A nanobody against a RimJ/RimL family N-acetyltransferase

A tryptophan sits in a strand of this target, flanked by a glutamate and a histidine. Beside that strand lie helices and a loop rich in leucine, valine and alanine, and together they make up the site. The protein is a RimJ/RimL family N-acetyltransferase from Microbacteriaceae, possibly just one domain of it. Every structure and effect described here was predicted, and none rests on a binding measurement.

The target sequence: MAVPFRGRGLLTEAAHAVVEFGFDSAPAGLGLVRIEWHAYAGNVASARVARRVGFHFEGTLRLGAAGRNGREDDWVAGMLVGDREKSPAWSILP

The starting nanobody, numbered sequentially along its chain: QVKLQESGGGLVQPGGSLRLSCASSVPHFGQIPTGWYRQAPGKQRELVAGISSDGSTYYADSVKGRFTISRDDAKNTVFLQMNSLTTEDTAVYYCNAVYIFFGISLSYWGQGTQVTVSS

Computed backbone of the complex, before any changes:
Amino acid sequence: MAVPFRGRGLLTEAAHAVVEFGFDSAPAGLGLVRIEWHAYAGNVASARVARRVGFHFEGTLRLGAAGRNGREDDWVAGMLVGDREKSPAWSILP
Amino acid sequence: QVKLQESGGGLVQPGGSLRLSCASSVPHFGQIPTGWYRQAPGKQRELVAGISSDGSTYYADSVKGRFTISRDDAKNTVFLQMNSLTTEDTAVYYCNAVYIFFGISLSYWGQGTQVTVSS
Repeated sequence: MAVPFRGRGLLTEAAHAVVEFGFDSAPAGLGLVRIEWHAYAGNVASARVARRVGFHFEGTLRLGAAGRNGREDDWVAGMLVGDREKSPAWSILP
Repeated sequence: QVKLQESGGGLVQPGGSLRLSCASSVPHFGQIPTGWYRQAPGKQRELVAGISSDGSTYYADSVKGRFTISRDDAKNTVFLQMNSLTTEDTAVYYCNAVYIFFGISLSYWGQGTQVTVSS
């Protein structure tokens, strides 16, 4: 169901719900052990949400993503089931 | 509750055909990128065919011209038509779907269906 977003707080709540669905065991969720986040390098708004949700930045894949105008660098972060600590500092964010 | 279910595997002679199905029990607002992978004993799982959200398809070189992936949105099902099978196509075939929300990627799998090509 699509819901209008008013700002970062609502998007962060939705992202948390998606992550919990990914980690929750069957039948409530998918029972995943690891979830990834990807964005084109430079998408700082998406990166800030991922950090806030608890993803750990893992690196930039050189030309790792296909884009409309050719290949672009891909930012990658991960989250493991059971992660409870705050995300480390992200080298691509202030 | 959330799961992909493969069917259509079995035993077939070389040169034969099989059609695999991958059904999803989870409704989604958009089309979900889906792929077929296979794993032969002692080998790593490999991507065989894929279909993206816009309908674009991919095939591994080893199956081009013999396999066709397709999607029936009304049935929430993805198919793999496999023709001209050889013993080297023997493997467990898995389907995989990737749900994406603002860059967050949930990748999930079915339990697999055995395909055996034997004379």

At the start, CDR3 made nearly all of the nanobody's contacts. Its Y99, F101, F102 and I104 lay against a target helix carrying L11, A14, A15 and V18, with I104 also reaching the target's F55. The backbones of G103 and S105 hydrogen-bonded to the target strand at H38 and E36, on either side of that tryptophan, W37. Binder L106 nestled among the target's V18, F21, G22, L30, L32 and I35, while binder Y108 and the framework residue V2 rested on target L30.

Each candidate carried one or more mutations in the nanobody and was compared with the parent, meaning the best design up to that point.

The first candidate, I104Y in CDR3, was predicted to bind far worse. The isoleucine had rested against the target's A15 and F55, but the tyrosine variant could not be placed on the target with confidence. A plausible inference is that a long, rigid ring with a polar tip suited this spot poorly compared with a compact hydrocarbon.

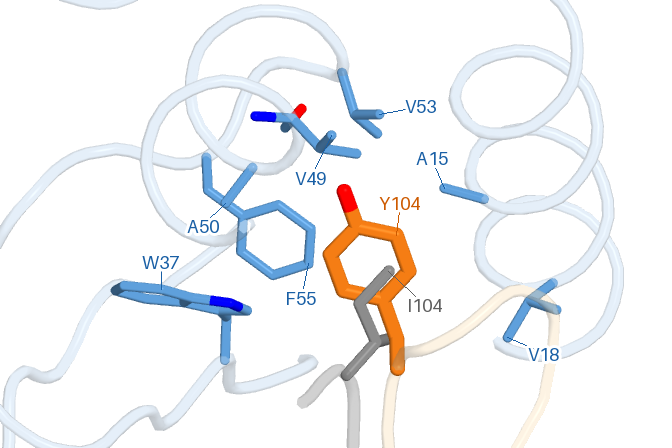
I104Y laid onto the parent's pose near target A15, W37 and F55, with the old side chain gray, the new one orange and target residues blue. Here and below, any dashes link polar atoms that lie close in one sampled model; the text follows the consensus of the predictions, so the two can differ.

F102L, also in CDR3, left predicted binding about the same. Leucine kept the phenylalanine's contact with target L11, although the neighboring binder residue F101 lost touch with L11 and A15. Apparently a nonpolar side chain could serve here without being aromatic. The parent was retained.

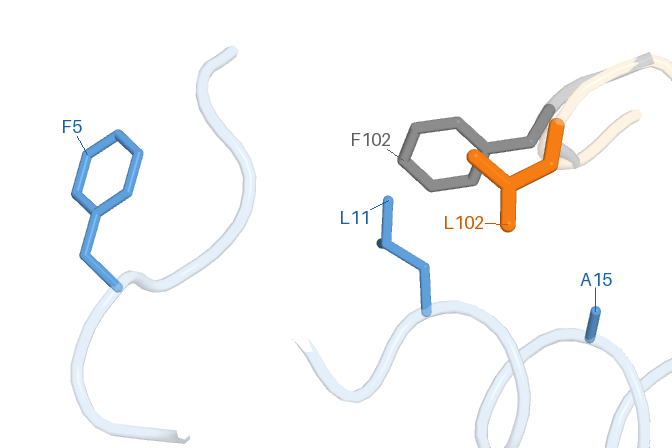
F102L with target F5, L11 and A15.

Next came S107I, which was computed to be unfavorable. Serine at this CDR3 position only grazed target L32, and isoleucine did no more. Elsewhere, binder I104 picked up target V18 while F101 lost L11 and A15. Since F101 had lost the same partners at no apparent cost with F102L, the contacts offer no clear explanation.

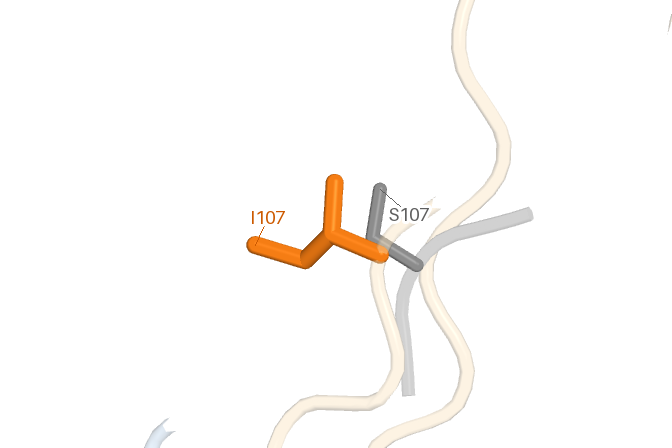
S107I, with no target residue near enough to be drawn.

With F102P, the complex was predicted to be strongly destabilized. The phenylalanine's packing against target L11 gave way to an uncertain binding pose. Proline restricts the backbone and has no amide hydrogen to donate, so it may have distorted the loop just ahead of the stretch that paired with the target strand.

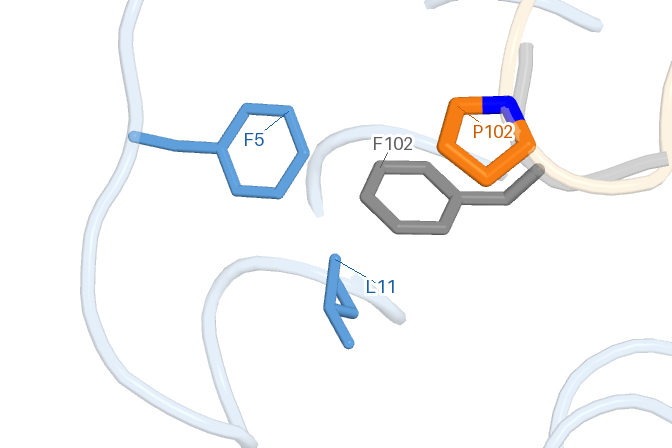
F102P with target F5 and L11.

A candidate combining F102I and Y108N was predicted to bind worse. The original CDR3 rings had covered target L11 and L30, respectively, and the variant yielded no dependable pose. Isoleucine branches close to the backbone, and asparagine is a small, polar partner for a leucine. Either could have been responsible.

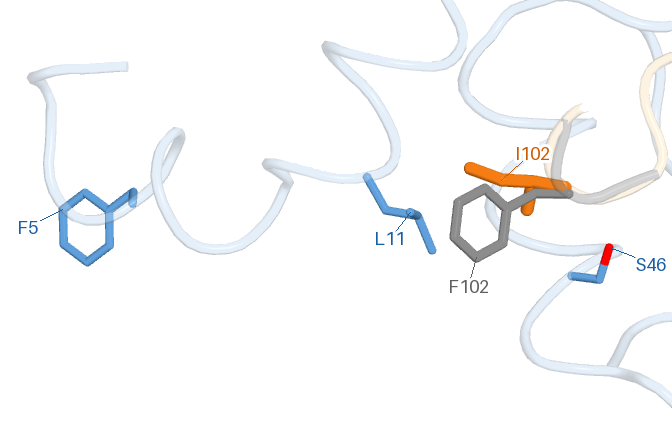
F102I with target F5, L11 and S46.

The pair F102W and Y108E was computed to be highly unfavorable. Again, the contacts with target L11 and L30 were replaced by a pose too uncertain to interpret. Tryptophan may have been too large, or glutamate's charge unwelcome beside a leucine, but the two effects could not be separated.

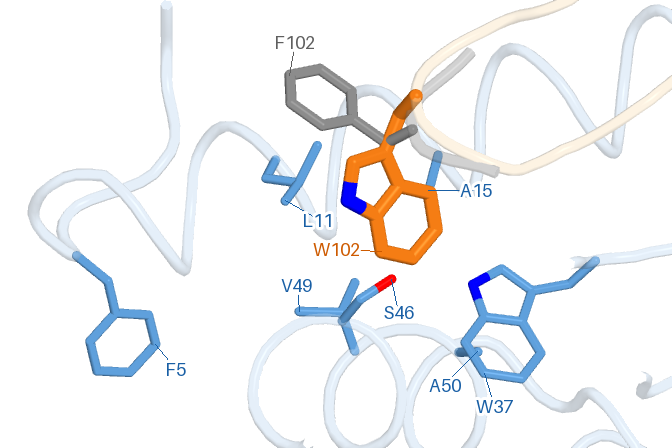
F102W with target L11, W37, S46 and their neighbors.

G103L made little difference to predicted binding. This CDR3 position kept its backbone hydrogen bond to target H38, and the new side chain reached A39. Along the target helix, binder F101 gave up L11, A14 and A15, while F102 gained A14 and V18 and I104 gained V18. Glycine thus seemed dispensable, but the rearrangement brought no net benefit, and the parent stood.

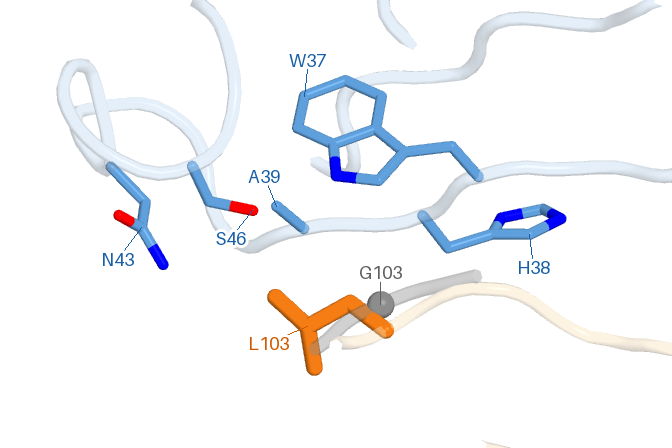
G103L with target W37, H38, A39, N43 and S46.

S105R was predicted to bind better. Serine had held the target strand through a backbone hydrogen bond to E36, and arginine preserved that bond while laying its side chain against H38. The added packing may have helped, as might a positive charge near the glutamate, although no salt bridge was identified. This candidate became the parent.

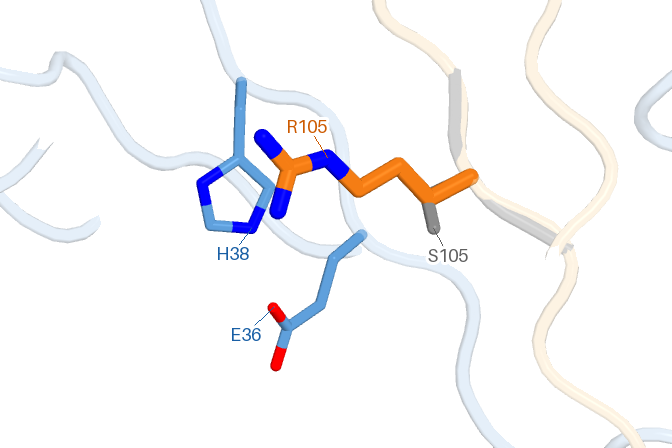
S105R with target E36 and H38.

At the same position, R105Y was computed to be roughly neutral. Like arginine, tyrosine bonded to the backbone of target E36 and lay against H38. The binder's Q1 and V2 gained contacts with the target loop from L30 to L32, while Y99 and F101 lost some on the helix. That an uncharged ring did about as well suggests that reaching H38 mattered more than charge. Arginine stayed.

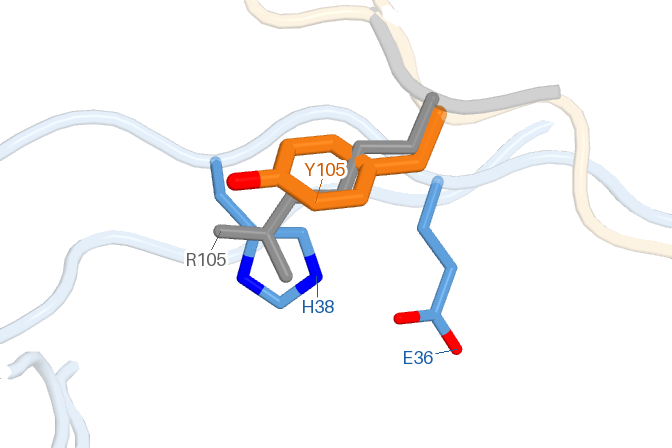
R105Y with target E36 and H38.

Two CDR1 mutations, H28F and I32F, were together predicted to stabilize the complex. Neither original residue had touched the target consistently. Binder F32 now packed against target F21, a natural pairing of aromatic rings, whereas F28 still had no steady partner. The binder's Q1 also met target G31 and L32, and V2 formed a backbone hydrogen bond with target L30. The ring contact is an appealing explanation, but neither mutation was tested alone. Both passed into the new parent.

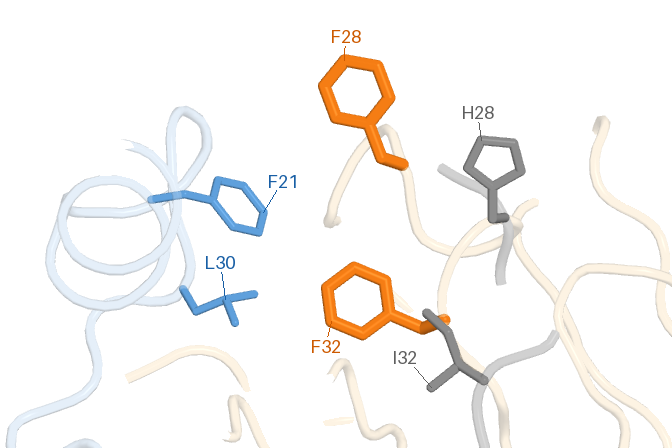
H28F and I32F with target F21 and L30.

On this parent, I104Y was predicted to bind much worse. Isoleucine had contacted the target's A15, V19 and F55. Tyrosine kept A15 and F55, lost V19, and reached V18, W37 and A50, while the newly acquired contacts of binder Q1 and V2 disappeared. Touching more of the target was no advantage here, perhaps because accommodating the ring shifted the rest of the nanobody.

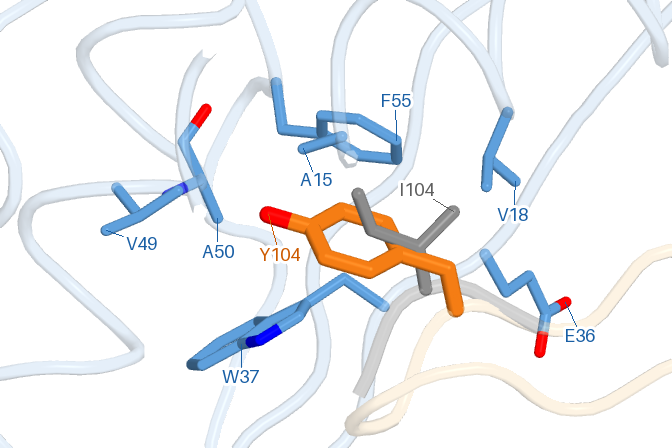
I104Y with target A15, V18, W37, A50, F55 and their neighbors.

F102L, tried in the same background, had essentially no effect on predicted binding. By now the phenylalanine both packed on target L11 and hydrogen-bonded through its backbone to W37 and S46. Leucine preserved all of this, which probably explains the result, though binder F101 slipped off L11. Phenylalanine was kept.

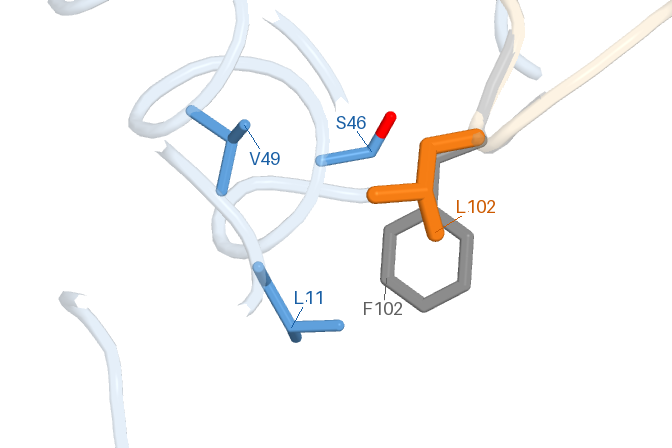
F102L with target L11, S46 and V49.

For Y108W, the computed stability of the complex hardly changed. Tryptophan lay on target L30 just as tyrosine had. Either ring seemed able to cover that leucine, and the larger one found no further partner, so the mutation was not adopted.

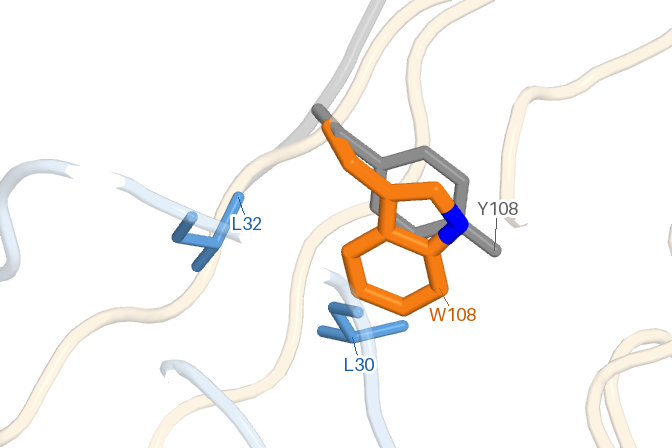
Y108W with target L30 and L32.

Y99F was computed to be neither favorable nor unfavorable. Both side chains packed against target V18, suggesting that the ring made the contact and the hydroxyl contributed little. The parent kept its tyrosine.

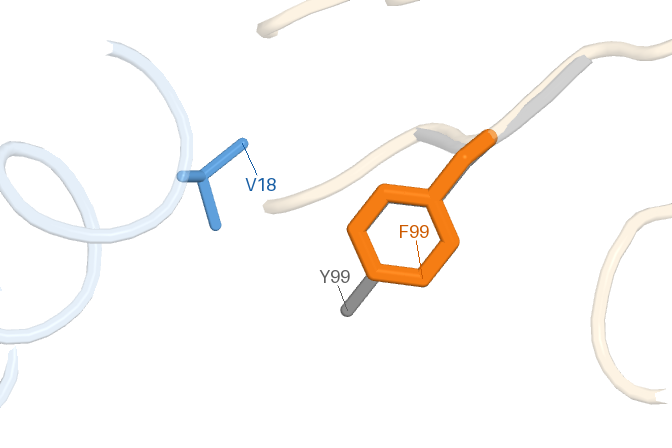
Y99F with target V18.

L106W was predicted to destabilize the complex severely. Tryptophan touched the same target residues as leucine, namely V18, F21, G22, L30, L32 and I35. However, binder Q1 lost target G31 and L32, and binder F102 lost its backbone hydrogen bond to S46. The likely reading is that leucine already filled this nonpolar pocket, and the bulkier ring pried other parts of the interface apart.

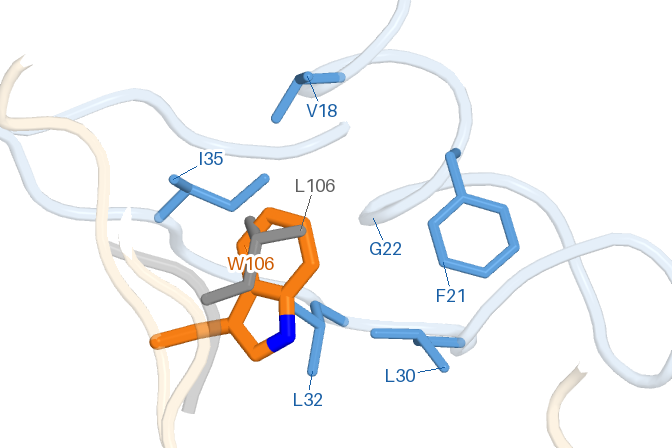
L106W with target V18, F21, G22, L30, L32 and I35.

G30S, in the binder's CDR1, was computed to be favorable. Neither glycine nor serine made lasting contact with the target, but nearby binder F28 now packed on target F21. Serine allows fewer backbone conformations than glycine, so it may have steadied the loop in a shape that presented that ring. This candidate took over as the parent.

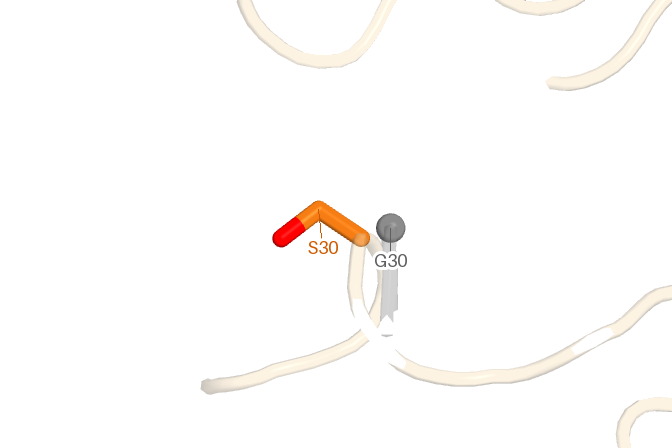
G30S, with no target residue within drawing range.

F28P together with F102L was predicted to bind far worse. Proline at binder position 28 lost the contact with target F21. Leucine at 102 kept target L11 and the backbone bond to S46, and added one to W37, but gave up the phenylalanine's packing on A45, S46 and V49. Binder F101 also lost L11. Because F102L alone had been neutral in earlier parents, suspicion falls on the proline, though neither mutation was isolated in this one.

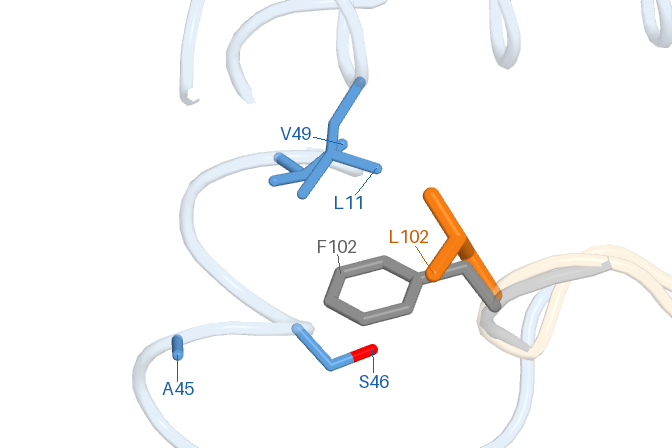
F102L with target L11, A45, S46 and V49.

T34L, in CDR1, was predicted to destabilize the complex. Neither threonine nor leucine engaged the target steadily, and the only contact lost was between binder V2 and target A26. An indirect effect on the nanobody's own packing is possible, but the contacts do not settle the matter. The mutation was dropped.

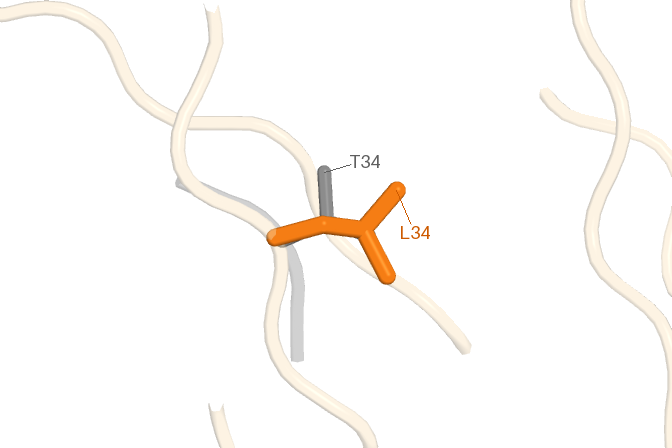
T34L, with no target residue close enough to show.

The best design overall was therefore the G30S candidate, carrying H28F, G30S, I32F and S105R. It was predicted to bind far better than the starting nanobody, and its interface was modelled with confidence.

Its sequence: QVKLQESGGGLVQPGGSLRLSCASSVPFFSQFPTGWYRQAPGKQRELVAGISSDGSTYYADSVKGRFTISRDDAKNTVFLQMNSLTTEDTAVYYCNAVYIFFGIRLSYWGQGTQVTVSS

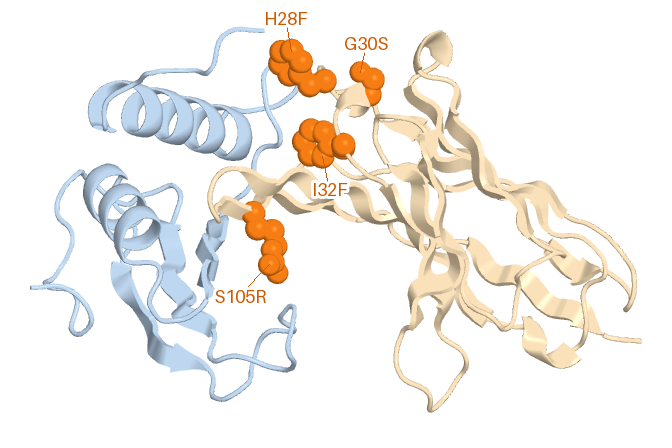
The whole final complex, with the target pale blue, the binder pale orange and the side chains that differ from the start as orange spheres.

So what does this target want from a binder? The predictions favor a largely nonpolar CDR3 whose backbone pairs with the target strand at E36 and H38. Side-chain size appeared to matter most at binder positions 104 and 106, with isoleucine against the target's A15, V19 and F55, and leucine in the pocket running from V18 to I35. At binder position 105, they favor a side chain long enough to lie on target H38, whether arginine or tyrosine.

Around that core, the models had some latitude. Tyrosine or phenylalanine served at binder position 99 against target V18, tyrosine or tryptophan at 108 against target L30, and phenylalanine or, in earlier parents, leucine at 102 against target L11. Binder F101 lay along the same helix as its neighbor but was never mutated. In CDR1, the predictions favor the phenylalanines at 28 and 32 as a pair, both reaching target F21, with serine at 30 between them.

The predictions argue against tyrosine at binder position 104, tryptophan at 106 and proline at 102, and against isoleucine at 107 or leucine at 34, where extra hydrocarbon found nothing to pack on in the target. Proline at 28 and polar or charged replacements for the ring at 108 also deserve caution, although each was seen only alongside another mutation.